The binding site on FliE, a flagellar hook-basal body complex protein from Nostocales, posed a problem of charge and solvation. Its helical surface was crowded with carboxylates and amides, with only a small hydrophobic patch, so a binder had to compensate for the water it displaced from polar groups. Here the binder was an antibody Fv. All structures and outcomes were model predictions, and none was measured experimentally.

Target sequence: MEYRKLFQQQLKTLEELGEQIENDAGGQIEESPKNEHGMFINQELANDTFAAVLAAQEIKAIVQRFQAYLNNSQQA

Starting design: VH: EVQLVESGGGLVQPGGSLRLSCAASGFTFSDYYIHWVRQAPGKGLEWVAVVKPSDGNTNYADSVKGRFTISADTSKNTAYLQMNSLRAEDTAVYYCSRGIFFRPGNLKYWGQGTLVTVSS VL: DIQMTQSPSSLSASVGDRVTITCRASQDISLRLAWYQQKPGKAPKLLIYSADRLQSGVPSRFSGSRSGTDFTLTISSLQPEDFATYYCQQDDKSTASLTFGQGTKVEIK

Here is the predicted structure of the unmutated complex.
Amino acid sequence: MEYRKLFQQQLKTLEELGEQIENDAGGQIEESPKNEHGMFINQELANDTFAAVLAAQEIKAIVQRFQAYLNNSQQA
Amino acid sequence: EVQLVESGGGLVQPGGSLRLSCAASGFTFSDYYIHWVRQAPGKGLEWVAVVKPSDGNTNYADSVKGRFTISADTSKNTAYLQMNSLRAEDTAVYYCSRGIFFRPGNLKYWGQGTLVTVSS
Amino acid sequence: DIQMTQSPSSLSASVGDRVTITCRASQDISLRLAWYQQKPGKAPKLLIYSADRLQSGVPSRFSGSRSGTDFTLTISSLQPEDFATYYCQQDDKSTASLTFGQGTKVEIK
């Protein structure tokens, strides 16, 4: 029972980290230099920020999967 | 560089209709959530509606649901708010606003606002 | 429905004062909270996102913090240009709907 609460807290912490990664990457995209057509000048930085967004989405999917597991187990 | 320009505000009678426009420039329009946020005279900010132009997904505040329709035309980089069955409580400055990349919130960019007055 | 309760509705302060403004969410909203500044006749300006991240170009005297569902905006040493109305705002990631607090007017004493 106490371990279930620890795991729930760990999933919440992971979810918050994923949200922070996504927000920081979005902010970095906003601050990235762009030419007059709105295209990124520093393509390596743009690639890193898009990769960070994708990583955050993967974290969210993992968290949702195991939150669903915990919710279903509580009903039983 | 990033600009949002509202237009279409004016004086209208109760029960009337009005269409607001939000002309966007300086960013890839389809990649960002576009919101309408209003502010009645002397009052706080009230969220009205959101659209994501890439997939057309929308949502509305309960106070306007069924009366207002948000839309986007990606060929013109313009969002619209069609307001029907207008009421006195719809009187406000209407702002369009854009979030940061991939996020619906964090409204970094705002237009200047357009005034809608609903009065007999 | 998520409600944001912002307090106080107004306050009077002097230049140099430490000012704190709070928002309480009616349920867990994780870190999905932003703070805005608005001056009369102007559109709102984003100050803080993700509860405690300072927006680019915003002075470091502004800070945000979170304790559970309680969020705080702090101005460490109030400046003349900081007299304005402040709003918190949460976002629902699944529906993209937003909710603003009712605002806090910071006035010169």
């Amino acid at each position: 029972m106490e371990y279930r609460k620890l795991f729930q807290q760990q999933l919440k912490t992971l979810e918050e980290l994923g949200e922070q990664i996504e927000n920081d990457a979005g902010g970095q995209i906003e601050e990235s230099p762009k030419n007059e057509h709105g295209m990124f000048i520093n393509q390596e930085l743009a690639n890193d920020t898009f990769a960070a967004v994708l990583a955050a989405q993967e974290i969210k999917a993992i968290v949702q999967r195991f939150q669903a597991y915990l919710n279903n187990s509580q009903q039983a | 560089e990033v600009q949002l320009v509202e237009s279409g505000g004016g004086l209208v009678q109760p029960g009337g209709s009005l269409r607001l426009s939000c002309a966007a420039s300086g960013f890839t329009f389809s990649d960002y959530y576009i919101h309408w946020v209003r502010q009645a005279p002397g009052k706080g900010l009230e969220w009205v509606a959101v659209v994501k132009p890439s997939d057309g997904n929308t949502n509305y505040a309960d106070s306007v649901k069924g009366r207002f329709t948000i839309s986007a035309d990606t060929s013109k980089n313009t969002a619209y708010l069609q307001m029907n069955s207008l009421r006195a409580e719809d009187t406000a400055v209407y702002y369009c606003s854009r979030g940061i990349f991939f996020r619906p919130g964090n409204l970094k960019y705002w237009g200047q606002g357009t005034l809608v007055t609903v009065s007999s | 429905d998520i409600q944001m309760t912002q307090s106080p509705s107004s306050l009077s302060a002097s230049v140099g004062d430490r000012v704190t403004i709070t928002c309480r969410a009616s349920q867990d909203i994780s870190l999905r909270l932003a703070w805005y500044q608005q001056k009369p006749g102007k559109a709102p300006k984003l100050l803080i996102y993700s509860a405690d991240r300072l927006q680019s170009g915003v002075p470091s005297r502004f800070s945000g913090s979170r304790s559970g569902t309680d969020f705080t905006l702090t101005i460490s040493s109030l400046q003349p240009e900081d007299f304005a109305t402040y709003y918190c705002q949460q976002d629902d990631k699944s529906t993209a709907s937003l909710t603003f607090g009712q605002g806090t007017k910071v006035e010169i004493k």

Numbering is sequential along each chain rather than by an antibody scheme. Binder residues are marked VH or VL, and unmarked residues belong to the target.

In the starting design, which was the initial running best, VH Phe101 and VH Phe102 of CDR-H3 covered the hydrophobic Ile29, Phe50 and Val53. Basic side chains from both domains paired with Glu16, Glu19, Glu22, Asp24, Glu30 and Glu31, while Asn23 met both VH and VL.

## Variant 1

VL L31Y+R53N was a predicted loss for binding and was not kept. VL Leu31 in CDR-L1 had rested against Glu16 and Gln20, and VL Arg53 in CDR-L2 had formed a salt bridge with Asp24. The variant could not be placed reliably on the target. The bulkier ring or the missing positive charge may have been responsible.

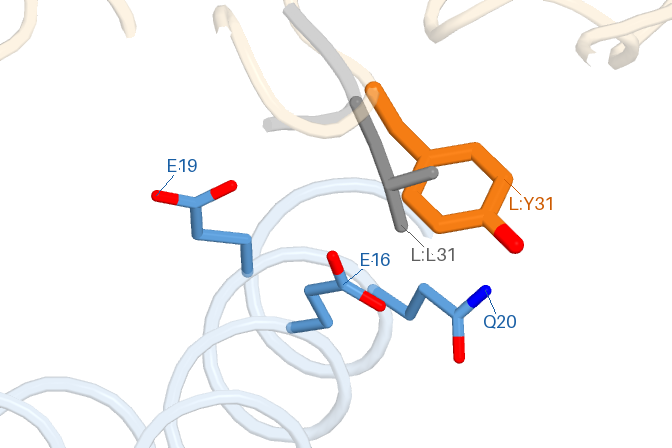
VL L31Y is shown with Glu16, Glu19 and Gln20, with the old side chain gray, the new one orange and target residues blue. The close-ups each come from a single predicted structure, whose polar contacts are dashed; some don't hold up in repeat predictions, and the text doesn't count them.

## Variant 2

VL Q55N left predicted binding about unchanged and was not adopted. VL Gln55 in CDR-L2 had only grazed Glu31, and the shorter asparagine made no lasting contact, suggesting that this amide contributed little.

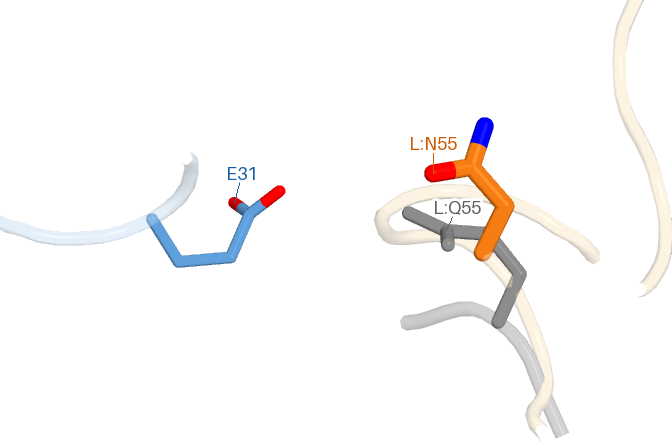
VL Q55N is shown with Glu31.

## Variant 3

VH F101K+R103E looked like a large step backward in the predictions and was discarded. VH Phe101 had lain against Ile29 and Phe50, while VH Arg103 had paired with Glu22 and hydrogen-bonded to Asn23. No dependable binding mode emerged. A lysine beside hydrophobic residues and a carboxylate facing Glu22 were both plausible liabilities, but their effects were not separated.

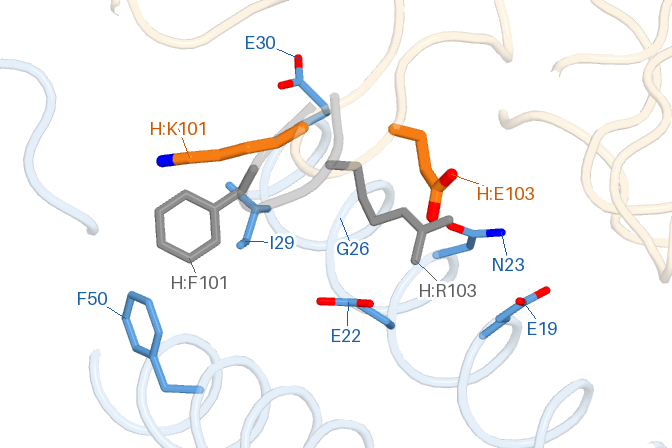
VH F101K+R103E is shown with Glu22, Asn23, Ile29 and Phe50.

## Variant 4

Judged against the running best, VH I100Q conferred diminished predicted binding and was set aside. VH Ile100 in CDR-H3 had sat against Gly26 and Glu30. With glutamine the position of the Fv became uncertain, leaving no new contacts from which to explain the result.

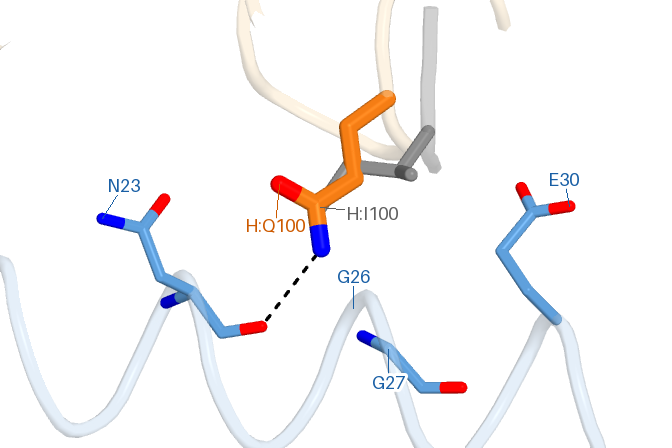
VH I100Q is shown with Gly26 and Glu30.

## Variant 5

VL S50G, in CDR-L2, favored binding in the model and became the running best. VL Ser50 had pressed against Asn23 and hydrogen-bonded to it, whereas glycine scarcely reached it. VL Arg53 also settled against Asp24. Since the design improved while giving up a hydrogen bond, extra room near Asn23 or greater backbone freedom was probably worth more than the hydroxyl.

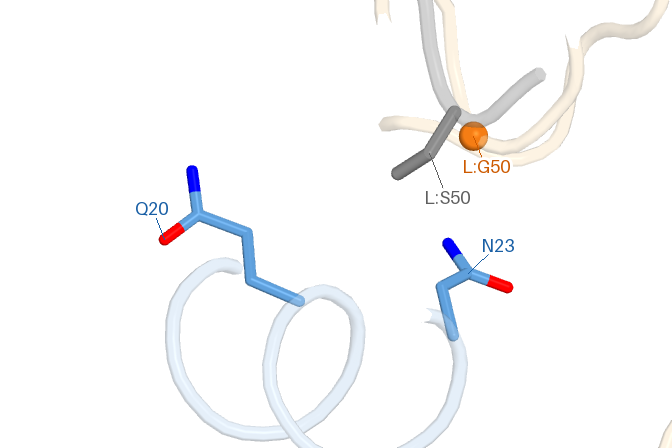
VL S50G is shown with Gln20 and Asn23.

## Variant 6

VL L31I+Y49R rendered the binder more potent in the predictions, and both changes were carried forward. At VL position 31, leucine had contacted Glu16 and Gln20, and isoleucine shifted to Glu19 and Gln20. In the framework, VL Tyr49 had simply leaned on Asn23. Arginine kept that contact, hydrogen-bonded to the Asn23 side chain and backbone, and formed a salt bridge with Asp24. A long, cationic hydrogen-bond donor seemed well suited here, although this variant could not apportion the credit.

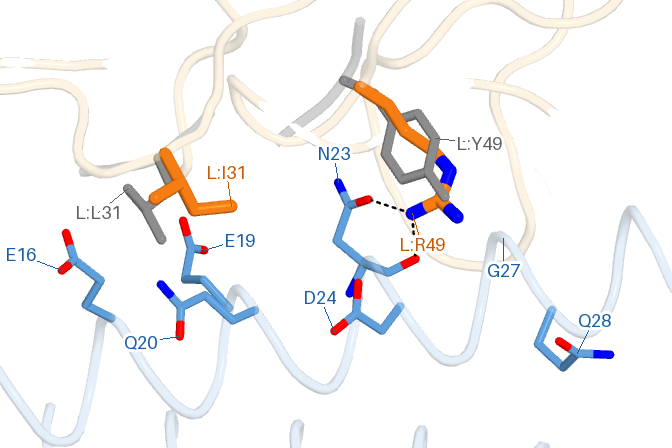
VL L31I+Y49R is shown with Glu16, Glu19, Gln20, Asn23 and Asp24.

## Variant 7

VH F101Q+VL D91S was a predicted win and became the running best. VH Phe101 had by then covered Ile29, Phe50 and Val53, with a backbone hydrogen bond to Glu30. Glutamine retained only the Ile29 contact, but neighboring VH Phe102 picked up Ala25 and Phe50, apparently taking over the patch. VL position 91 in CDR-L3 made no persistent contact before or after, though removing its negative charge may have eased approach to the acidic target.

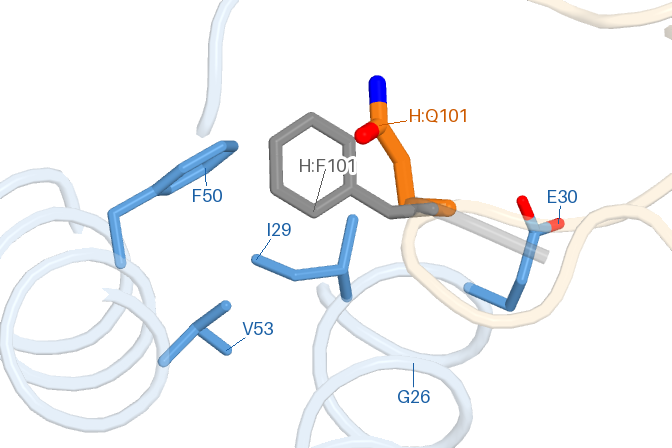
VH F101Q is shown with Ile29, Glu30, Phe50 and Val53.

## Variant 8

VL G50S+K93S weakened predicted binding and was not kept. Where VL Gly50 had hardly met Asn23, serine lay against it and hydrogen-bonded to Gln20, while VL Arg53 lost its own bond to Gln20. In CDR-L3, the salt bridge from VL Lys93 to Glu15 gave way to a serine hydrogen bond with Glu19. Both the lost charge and the restored side chain at VL position 50 could have contributed.

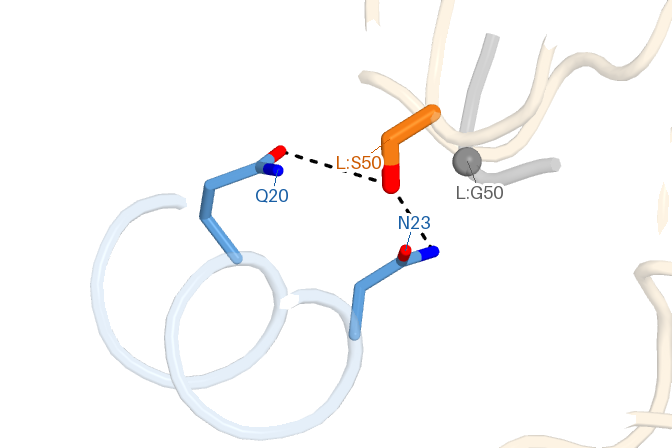
VL G50S is shown with Gln20 and Asn23.

## Variant 9

VH I100E+K108R looked like an improvement in the model, and this CDR-H3 pair entered the running best. VH Glu100 kept the isoleucine's contact with Glu30 but not with Gly26. VH Lys108 had paired with Glu30, whereas arginine lay along Glu30 and paired with Glu31. VH Gln101 gained a backbone hydrogen bond to Glu30, VH Phe102 reached Ile29, and VH Asn106 bonded to Asn23. The loop seemed to have reseated, but the contacts did not explain why a carboxylate was tolerated beside Glu30.

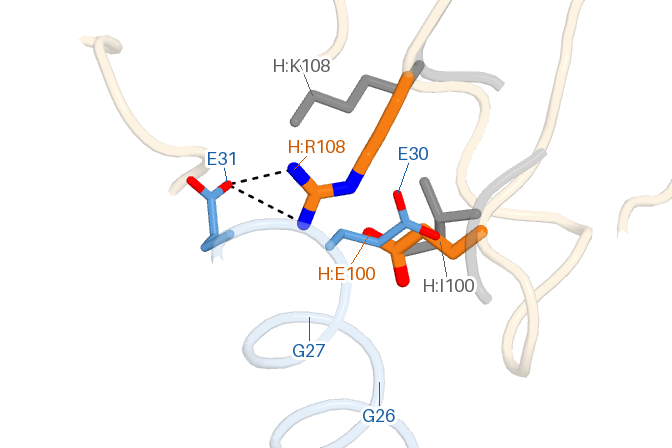
VH I100E+K108R is shown with Gly26, Glu30 and Glu31.

## Variant 10

Relative to the running best, VH Y32F+VL R49Q conferred greatly diminished predicted binding and was discarded. VH position 32 in CDR-H1 only brushed Glu30 with either ring. VL Arg49 had lain against Asn23 and bonded to its backbone, whereas glutamine bonded only to the side chain. VH Arg103 also lost its salt bridges with Glu19 and Glu22. These shifts pointed toward the VL change without isolating it.

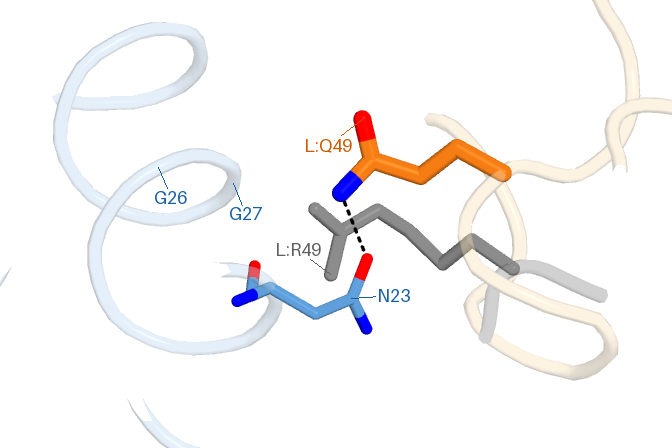
VL R49Q is shown with Asn23, Gly26 and Gly27.

## Variant 11

VH R103Y, in CDR-H3, disfavored modelled binding and was not adopted. Tyrosine preserved the arginine's close contact with Glu22 and Asn23 but could not form its salt bridges with Glu19 and Glu22. Those ion pairs apparently outweighed any repulsion between the arginine and nearby Lys60.

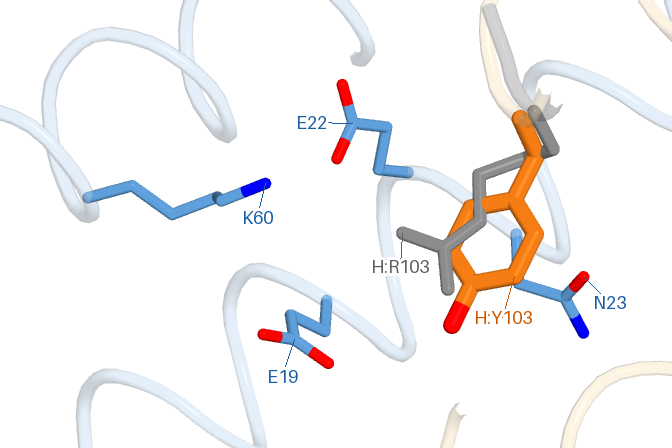
VH R103Y is shown with Glu19, Glu22, Asn23 and Lys60.

## Variant 12

VH R103K+VL K93L rendered the binder less potent in the predictions, so the running best stood. VH Lys103 kept the salt bridges with Glu19 and Glu22 but lost the arginine's contact with Asn23. VL Leu93 gave up the lysine's pairing with Glu15 and merely skimmed Glu19 and Lys60. The cost could have come from the smaller cationic head group, the lost ion pair, or both.

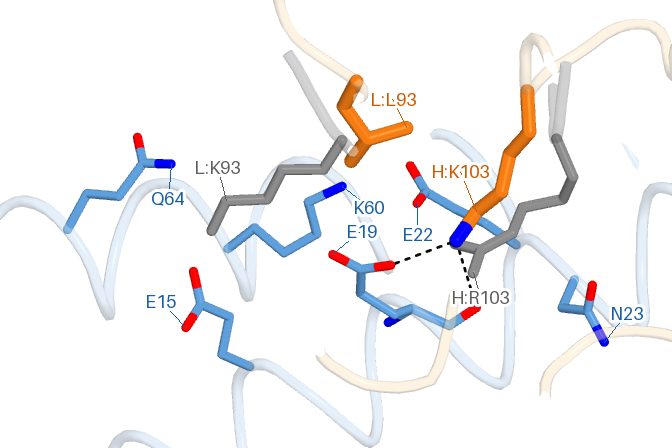
VH R103K+VL K93L is shown with Glu15, Glu19, Glu22, Asn23 and Lys60.

## Variant 13

VL R49Y+G50S, which restored both starting residues, was a heavy predicted loss and was not kept. VL Tyr49 held no stable contact in place of the arginine's grip on Asn23. VL Ser50, unlike glycine, hydrogen-bonded to Asn23, but this evidently did not compensate. Across the interface, VH Arg103 lost its salt bridge with Glu19, and VH Gln101 its backbone bond to Glu30.

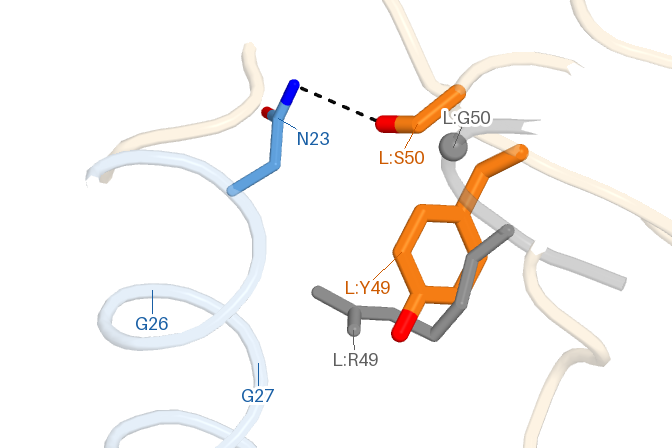
VL R49Y+G50S is shown with Asn23, Gly26 and Gly27.

## Variant 14

VL Q55S left predicted binding essentially unchanged and was not adopted. Serine, like glutamine, made only glancing contact with Glu31. Adjacent VL Ser56 gained contact and a backbone hydrogen bond with Glu31, to no evident benefit. As in variant 2, this edge of the interface seemed permissive.

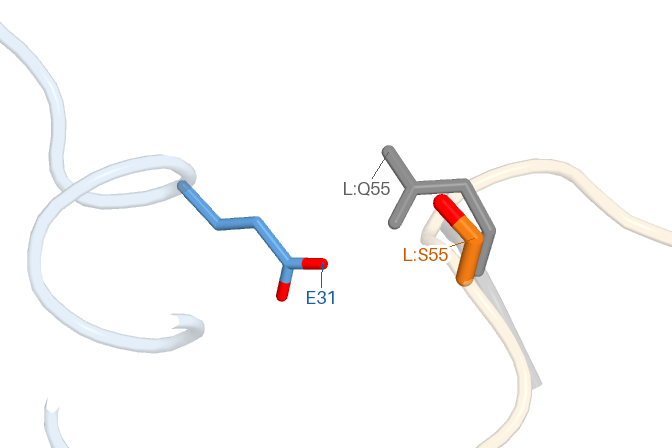
VL Q55S is shown with Glu31.

## Variant 15

VL G50N+S56G looked like a major setback in the model and was discarded. Both CDR-L2 positions had been only lightly engaged, VL Gly50 with Asn23 and VL Ser56 with Glu31, yet the variant yielded no trustworthy complex. Crowding by the new asparagine would fit the earlier results at VL position 50, although a loosened loop could not be excluded.

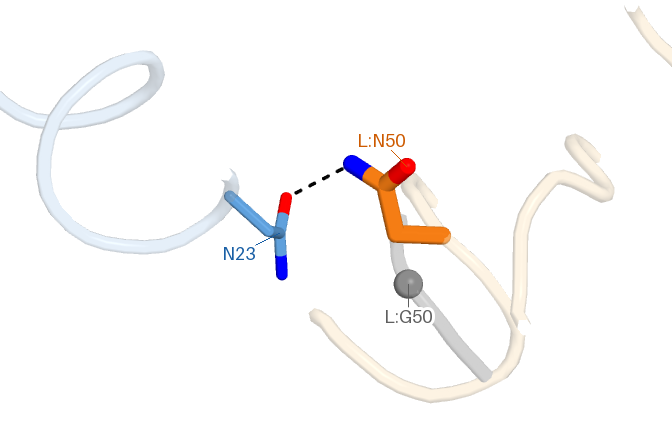
VL G50N is shown with Asn23.

## Variant 16

Compared with the running best, VL G50A conferred far weaker predicted binding and was not kept. The added methyl group pressed against Asn23, which glycine had only approached. VL Arg49 lost its close fit to Asn23, and VH Gln101 its backbone bond to Glu30. This single change suggested that even the smallest side chain interfered with seating the neighboring arginine.

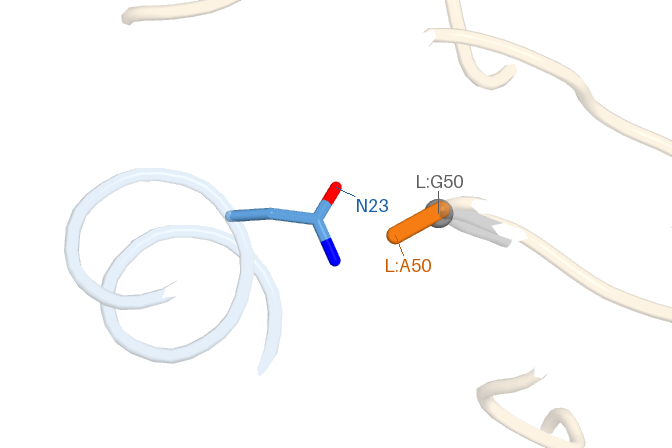
VL G50A is shown with Asn23.

## Variant 17

VL R49L, at the framework edge of the binding region, strongly disfavored predicted binding and was not adopted. Leucine could not donate the arginine's hydrogen bond to the Asn23 backbone and scarcely contacted that residue. As in variant 10, VH Arg103 lost its salt bridges with Glu19 and Glu22, and VH Gln101 its bond to Glu30. VL Arg49 therefore appeared to help position CDR-H3 on the target as well.

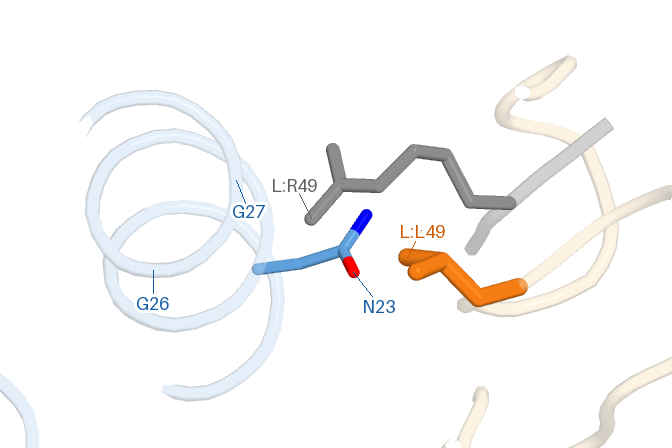
VL R49L is shown with Asn23, Gly26 and Gly27.

## Final design and site preferences

The overall best was variant 9, which carried VH I100E+F101Q+K108R and VL L31I+Y49R+S50G+D91S. Its predicted binding was far better than that of the starting design, and its interface was modelled with confidence.

Final design: VH: EVQLVESGGGLVQPGGSLRLSCAASGFTFSDYYIHWVRQAPGKGLEWVAVVKPSDGNTNYADSVKGRFTISADTSKNTAYLQMNSLRAEDTAVYYCSRGEQFRPGNLRYWGQGTLVTVSS VL: DIQMTQSPSSLSASVGDRVTITCRASQDISIRLAWYQQKPGKAPKLLIRGADRLQSGVPSRFSGSRSGTDFTLTISSLQPEDFATYYCQQSDKSTASLTFGQGTKVEIK

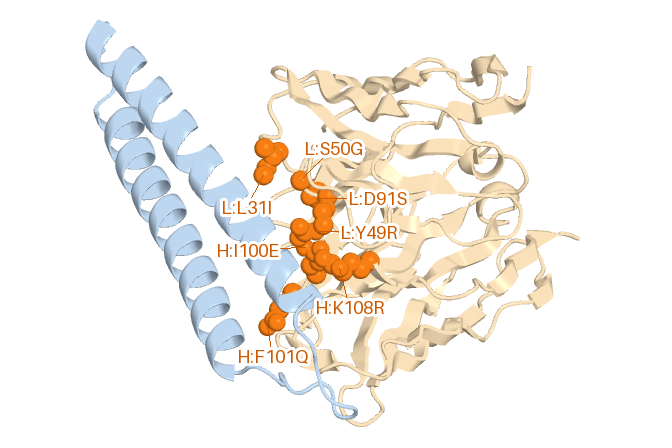
The whole final complex is shown with the target pale blue, the binder pale orange and side chains that differ from the start as orange spheres.

The predictions favored arginine at VL position 49, bonded to the Asn23 backbone, with glycine beside it at VL position 50. They also favored arginine at VH position 103, spanning Glu19 and Glu22. Further cations matched the remaining acids: VL Lys93 with Glu15, VL Arg66 with Glu16, VL Arg32 with Glu19, VL Arg53 with Asp24, VH Arg98 with Glu30 and VH Arg108 with Glu31. These pairings were not tested singly. The aromatic VH Phe102 sufficed to cover Ile29, Phe50 and Val53, while the aliphatic VL Ile31 lay against Glu19 and Gln20. VL position 55 tolerated smaller polar residues.

On this evidence, the features to avoid were a side chain at VL position 50, replacement of VL Arg49 or VH Arg103, and the exchange of salt bridges for neutral contacts. Added hydrogen bonds did not by themselves improve predicted binding, and the model favored leaving room around Asn23 while pairing the surrounding carboxylates with long basic side chains.